The target is the TRUD domain of tRNA pseudouridine synthase D from Erwinia tasmaniensis, an enzyme that converts uridine in tRNA to pseudouridine.

Target sequence: GVPNYFGSQRFGHDGNNLKLAQRWAADEIRVRERSKRSFILSAARSAMFNQVVSDRLAQQGSLCRVLAGDALQLTGRGSWFVAETAEMDSLQQRVDNNELRITAPLPGSGEWGTRDDALSFEQQSLAHEGALIALMERERVDAARRAMLV

Starting minibinder, 94 residues: HSARELREARARLRRIRRLERQINRVFRILASSDDLSPEELQRLLAYAERLLDQIEALAAEARKSDIEEERRQASQLLSDSARLIYRIQFIIQQ

Structure prediction before any mutation:
């Protein structure tokens, strides 16, 4: 599999949608149009997802090494569950067999879905993105999960 | 929230609870049964997958709701159903 990054088209010409998200989060601009708001929020979420995937790959050399508390997605489905510490060997084997996929967050309101080491990793990876995360929450964008590999 | 929105949310919550009971019933079968045949396990897996199809559709509707309880319960049900699928597949591989 390959990393499931969002490509440059998600971020607009020269990354403009992400730049607008940063300014919006800092209260430097107002975005009135519903479709433009949606595109800008999507760019912010996508950038944060890409950051977590990149940090995970850099830290582990792999996107297939399960951490305690990972949100593991059934391959072929959107549904996921939390990796329990007691089952780590079995879960690792299922990820290796592509029966489960490790996810990264699309940040937003509500529970992100991870616990333990996985939650700590996500929080550290996005430690500098508080403004964008706050924007997602005040705009009522719900948190979601996306597989790291495709 | 309009009266229609509240009625629709209550209907979806009832559907969520019904699906939750069905998921829990399969968990209980797995926990209490000493020797399920491969055919029985495959039938349980197929049944659990059909439940997950319904739960995914219901969760997609619930995500559009302004009612937080509905979104929270749908999310939990998705998680429980994914774990059920994993558990049945794990047993089949043994």
């Amino acid at each position: 599999g390959v990393p499931n990054y969002f490509g440059s088209q998600r971020f607009g010409h020269d990354g403009n949608n992400l730049k607008l998200a940063q300014r919006w989060a800092a209260d430097e601009i107002r975005v009135r149009e519903r479709s433009k708001r949606s595109f800008i929020l999507s760019a912010a979420r996508s950038a944060m997802f890409n950051q977590v995937v990149s940090d995970r790959l850099a830290q582990q050399g792999s996107l297939c090494r399960v951490l305690a508390g990972d949100a593991l997605q059934l391959t072929g489905r959107g549904s996921w569950f939390v990796a329990e510490t007691a089952e780590m060997d079995s879960l690792q084997q299922r990820v290796d067999n592509n029966e489960l996929r490790i996810t990264a967050p699309l940040p937003g309101s509500g529970e992100w879905g991870t616990r333990d080491d996985a939650l700590s990793f996500e929080q550290q990876s996005l430690a500098h993105e508080g403004a964008l995360i706050a924007l997602m929450e005040r705009e009522r964008v719900d948190a979601a999960r996306r597989a790291m590999l495709v | 929230h309009s009266a229609r929105e509240l009625r629709e949310a209550r209907a979806r919550l009832r559907r969520i609870r019904r699906l939750e009971r069905q998921i829990n019933r399969v968990f209980r079968i797995l926990a209490s049964s000493d020797d399920l045949s491969p055919e029985e396990l495959q039938r349980l897996l197929a049944y659990a997958e059909r439940l997950l199809d319904q739960i995914e559709a219901l969760a997609a509707e619930a995500r559009k709701s302004d009612i937080e309880e509905e979104r929270r319960q749908a999310s939990q049900l998705l998680s429980d159903s994914a774990r059920l699928i994993y558990r049945i597949q794990f047993i089949i591989q043994q």

The site centres on target strand residues L74, W80, F81, V82 and L100. Around them lie a helix bearing S90, L91 and R94, and loops carrying R77, S79 and several acidic residues. The binder sets helix 3 across the strands and helix 2 against the R77 loop. All structures and binding outcomes here come from computed predictions, with nothing measured.

## Variant 1: positions 82 and 86

The starting design, our current lead, receives A to L at position 82 and Y to Q at position 86. Binder A82 nestles against target L74, S79, W80 and F81, while Y86 contacts target F81, L91, R94 and L100 and hydrogen-bonds to S90.

The pair is expected to hurt badly and is dropped. No reliable binding arrangement emerges. Leucine may crowd a tight space, glutamine may lose the ring's broad packing, or both.

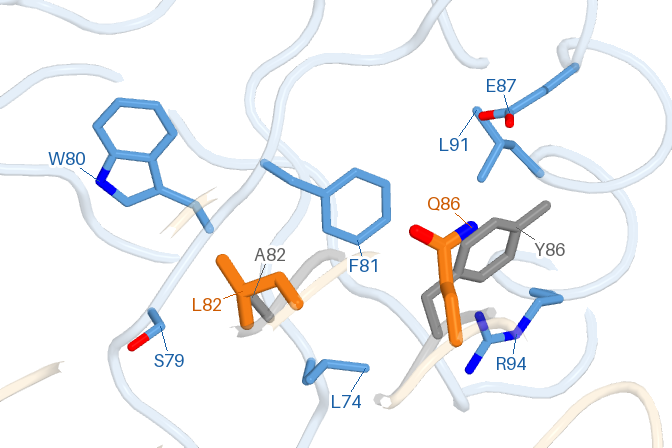
A to L at position 82 and Y to Q at position 86, old side chains gray and new orange, with target residues including L74, F81 and R94 in blue. Here and below, any dashes link polar atoms that lie close in one sampled model; the description keeps to bonds found in a majority of the models.

## Variant 2: positions 49 and 79

Next come E to G at position 49 and S to P at position 79. Binder E49 makes a backbone hydrogen bond with target R77, and binder S79 grazes target W80 and F81.

These mutations are expected to hurt greatly, so neither is kept. The binder's placement becomes uncertain, plausibly because glycine and proline both tend to destabilize helices.

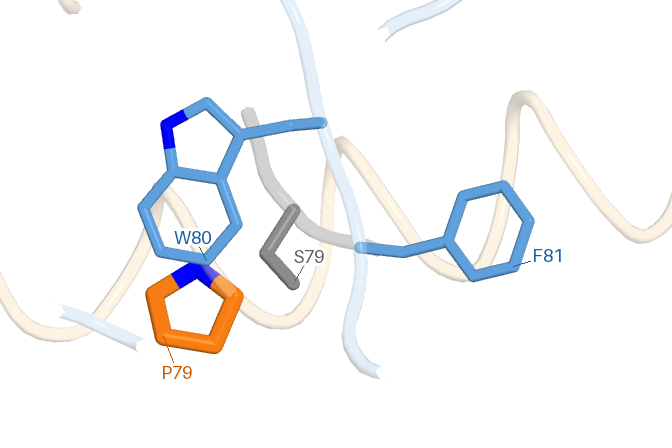
S to P at position 79, overlaid on the lead's pose, near target W80 and F81.

## Variant 3: positions 49 and 90

This variant combines E to K at position 49 with F to E at position 90. Binder E49 has its backbone hydrogen bond with target R77, and F90 rests against target S90.

The combination is expected to help and becomes the current lead. Binder K49 only brushes target R77, but E90 hydrogen-bonds to target S90 and forms a salt bridge with R94. An acid probably suits this polar patch better than a phenyl ring, though neither mutation is tested alone.

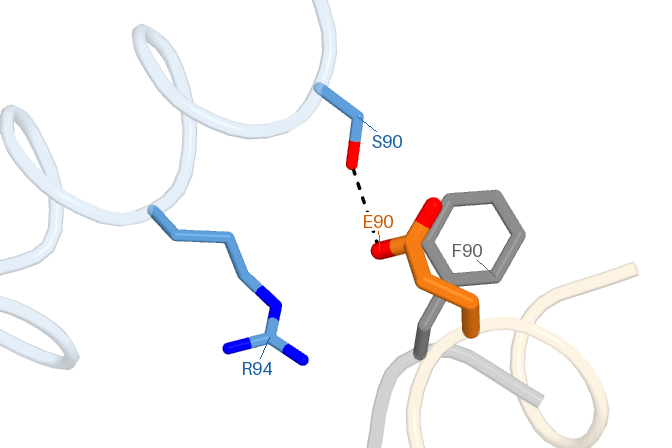
F to E at position 90, with target S90 and R94.

## Variant 4: position 74

The mutation is A to S at position 74, a helix 3 residue with no lasting target contact.

It is expected to make little difference, and the current lead stands. Serine also makes no stable contact, which probably explains why.

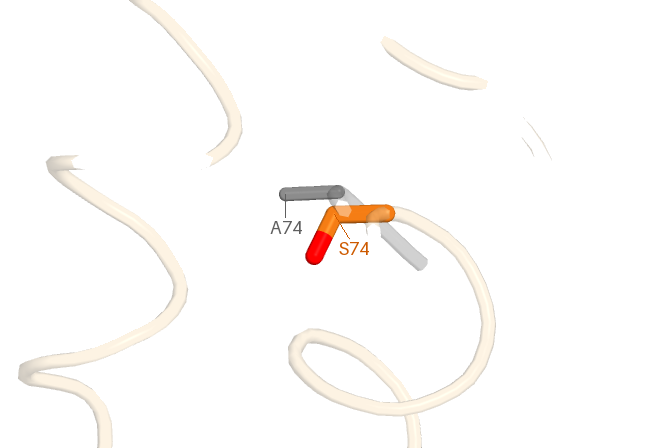
A to S at position 74, with no target residue close enough to draw.

## Variant 5: positions 82 and 83

Here A to H at position 82 accompanies R to M at position 83. Binder A82 sits against the target's hydrophobic centre. R83 lies against target F81 and E84, hydrogen-bonds to the V82 backbone and forms a salt bridge with E84.

Expected to hurt severely, the pair is set aside. No convincing complex is predicted. Histidine may be too large, and methionine can supply neither of arginine's polar interactions.

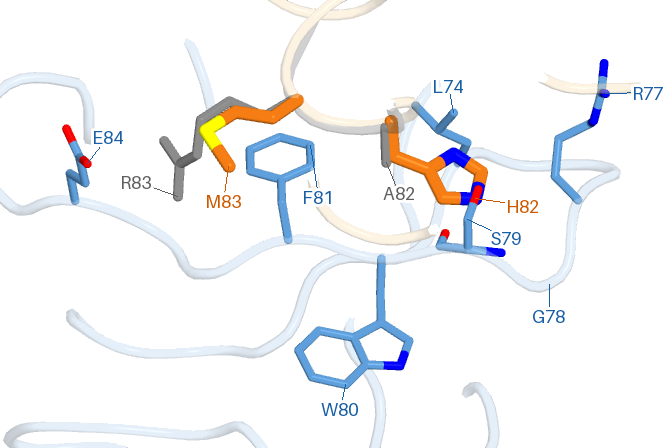
A to H at position 82 and R to M at position 83, overlaid on the lead's pose, near target L74, W80, F81 and E84.

## Variant 6: position 78

L to R at position 78 replaces a leucine that lightly touches target S79 and W80.

This is expected to hurt a great deal, and leucine stays. The model cannot place the binder with confidence. Arginine may be too long here, or its charge unwelcome near the target's R77 loop.

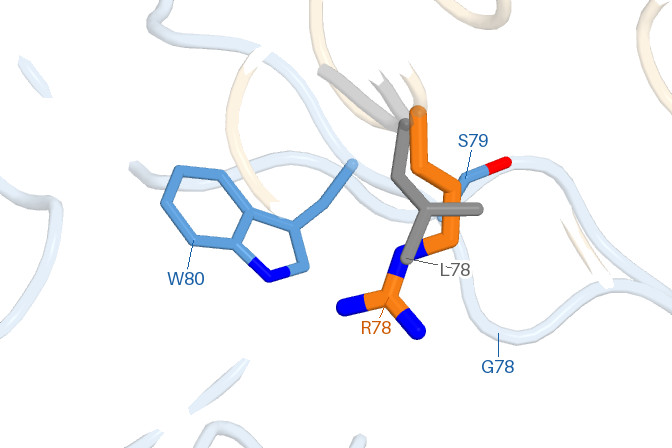
L to R at position 78, overlaid on the lead's pose, near target G78, S79 and W80.

## Variant 7: positions 79 and 83

The mutations are S to L at position 79 and R to W at position 83. In the current lead, binder S79 hydrogen-bonds to the backbone of target W80, while R83 engages target F81, V82 and E84.

Together they are expected to hurt sharply and are discarded. No dependable pose remains. Both swap a polar partner of the target backbone for hydrophobic bulk, so either could be responsible.

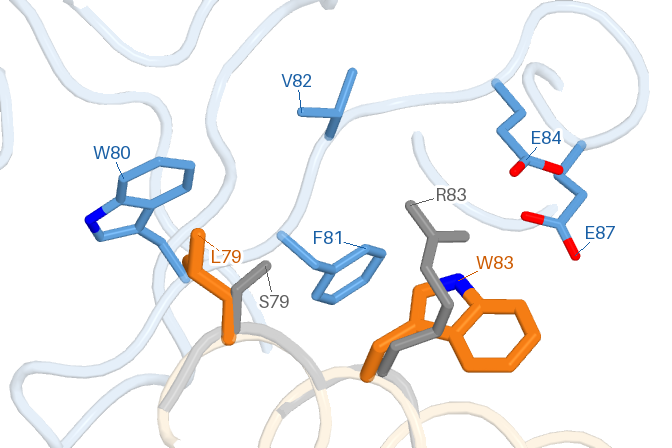
S to L at position 79 and R to W at position 83, overlaid on the lead's pose, near target W80, F81, V82 and E84.

## Variant 8: positions 82 and 90

A to L at position 82 is now paired with E to Y at position 90. Binder A82 contacts target L74 and S79 through F81, and E90 bonds with target S90 and R94.

The current lead stays, since this pair is expected to hurt badly. The binding geometry is unresolved, but crowding at 82 and a lost salt bridge at 90 are both plausible causes.

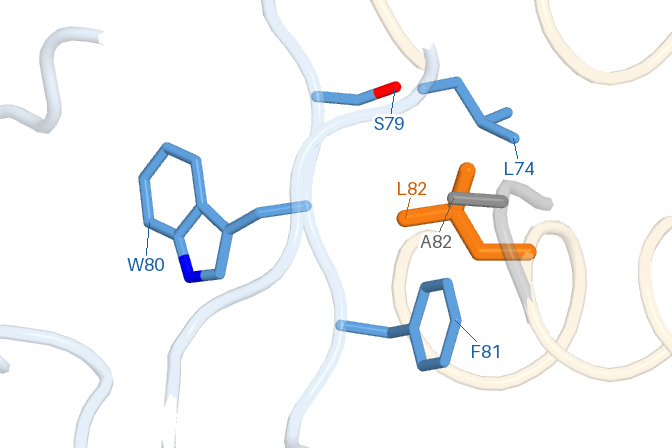
A to L at position 82, with target L74, S79, W80 and F81.

## Variant 9: position 56

E to N at position 56 alters a helix 2 residue that forms a salt bridge with target R77.

This single mutation is expected to hurt greatly and is not kept. The binder has no clear placement. Asparagine is shorter and neutral, which suggests that glutamate's reach and charge help hold this loop.

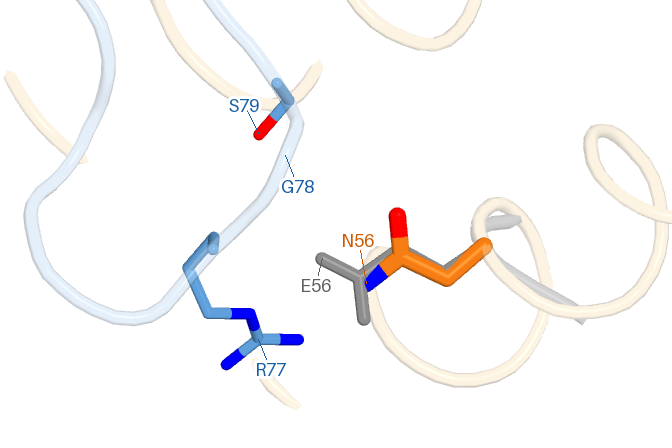
E to N at position 56, overlaid on the lead's pose, near target R77, G78 and S79.

## Variant 10: position 89

The next mutation is Q to F at position 89, where the binder's glutamine hydrogen-bonds to target R94.

Phenylalanine is expected to hurt severely, so glutamine remains. No trustworthy complex results. The ring cannot replace that hydrogen bond and may also fit poorly.

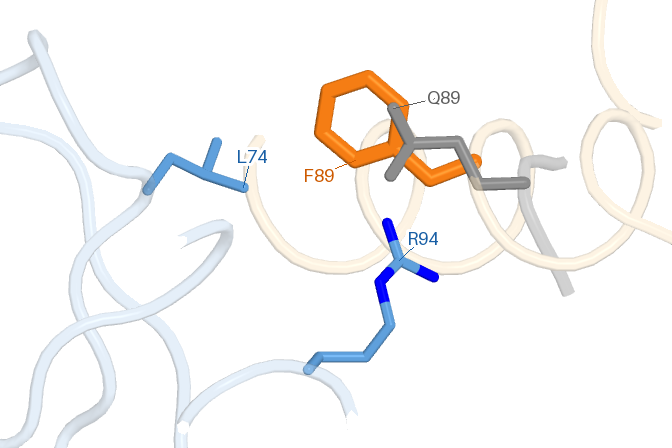
Q to F at position 89, with target L74 and R94.

## Variant 11: position 78

L to Y at position 78 changes the leucine that skims target S79 and W80.

It is expected to hurt by a wide margin and is dropped. The pose is uncertain, but a bulky, rigid ring may not fit beside the target loop.

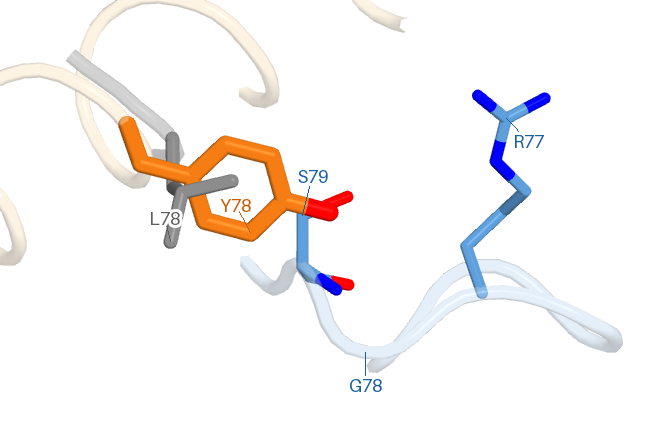
L to Y at position 78, overlaid on the lead's pose, near target R77, G78 and S79.

## Variant 12: position 83

R to Y at position 83 is made alone, replacing the arginine that contacts target F81, the V82 backbone and E84.

The swap is expected to hurt heavily, and arginine is retained. No firm binding mode appears. With the position now isolated, arginine's blend of packing, hydrogen bonding and positive charge looks hard for a neutral ring to match.

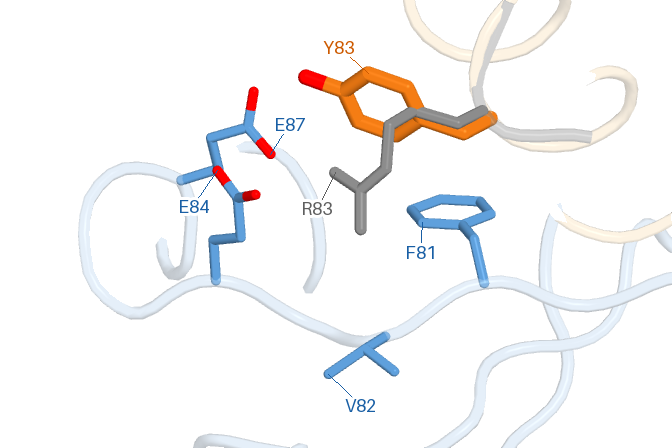
R to Y at position 83, overlaid on the lead's pose, near target F81, V82, E84 and E87.

## Variant 13: positions 49 and 87

This variant carries K to Q at position 49 and R to K at position 87. Binder K49 grazes target R77, and binder R87 forms a salt bridge with target E87.

The two are expected to help, and both enter the current lead. Binder Q49 still only grazes target R77 and K87 keeps the salt bridge, so the contacts do not explain the gain. Removing a positive charge near target R77 is one possibility.

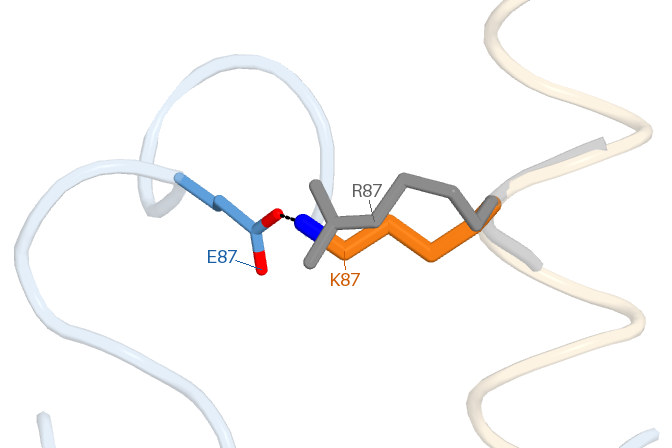
R to K at position 87, with target E87.

## Variant 14: position 78

L to Q at position 78 replaces a leucine that now rests against target S79.

Glutamine is expected to help greatly and joins the current lead. It hydrogen-bonds to target S79. Elsewhere, binder Q49 and E56 gain hydrogen bonds to target R77 and S79 respectively, binder R71 gains packing against target D142, and binder Y86 loses contact with target E87. A neutral, flexible amide probably satisfies the serine's hydroxyl without arginine's charge or tyrosine's bulk.

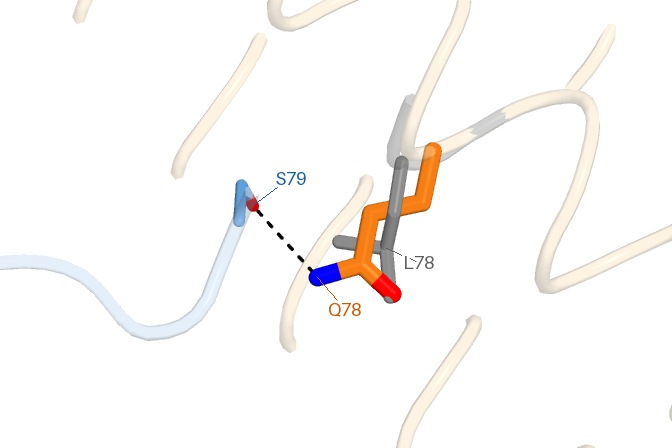
L to Q at position 78, with target S79.

## Variant 15: positions 53 and 82

D to K at position 53 comes with A to I at position 82. Binder D53 forms a salt bridge with target R77, and A82 sits against target L74, S79, W80 and F81.

The pair is expected to hurt badly and is not adopted. No reliable complex is modelled. Lysine may repel target R77, while branched isoleucine may overfill alanine's space.

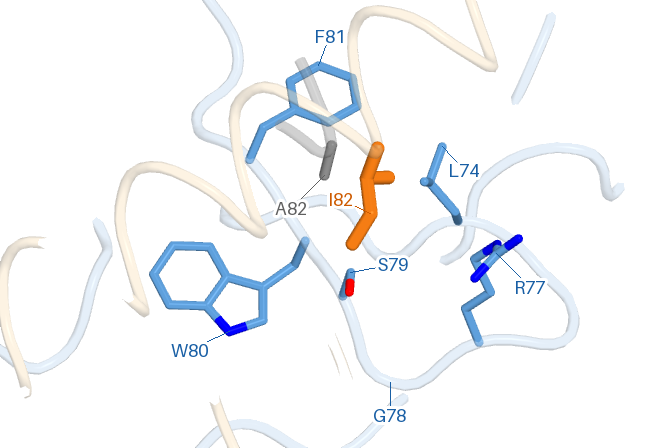
A to I at position 82, overlaid on the lead's pose, near target L74, S79, W80 and F81.

## What the target wants

The best design is variant 14, predicted to bind far better than the start. It carries E to Q at position 49, L to Q at position 78, R to K at position 87 and F to E at position 90.

Final sequence: HSARELREARARLRRIRRLERQINRVFRILASSDDLSPEELQRLLAYAQRLLDQIEALAAEARKSDIEEERRQASQLQSDSARLIYKIQEIIQQ

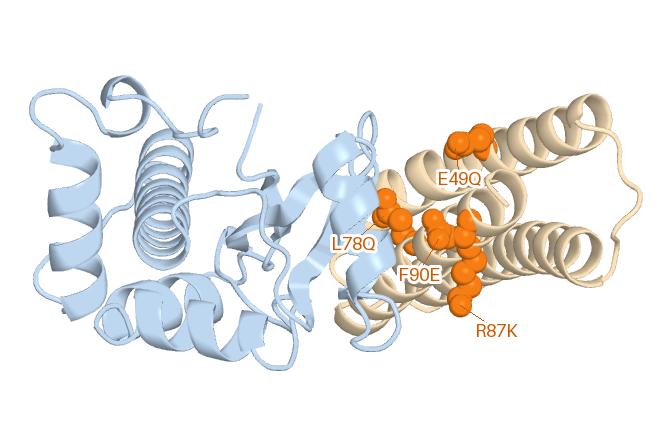
The final complex, target pale blue and binder pale orange, with side chains that differ from the start as orange spheres.

The predictions favor a snug centre, with binder A82, I85 and Y86 covering the target's hydrophobic strand residues. Every variant that enlarges position 82 fares much worse, although each carries a second mutation.

Around that centre, they favor matched polar side chains. Binder D53 and E56 offer acids to target R77, with neutral Q49 alongside and Q78 bonding to target S79. Binder S79 and R83 hydrogen-bond to the target's strand backbone, and R83 also pairs with target E84 and E87. Further along helix 3, Q89, E90 and Q93 meet the target patch of S90, R94 and E99.

The predictions argue against helix-breaking residues, bulk at binder position 82, arginine or tyrosine at 78, loss of the acids facing target R77, and aromatic rings in place of the polar contacts at 83 and 89.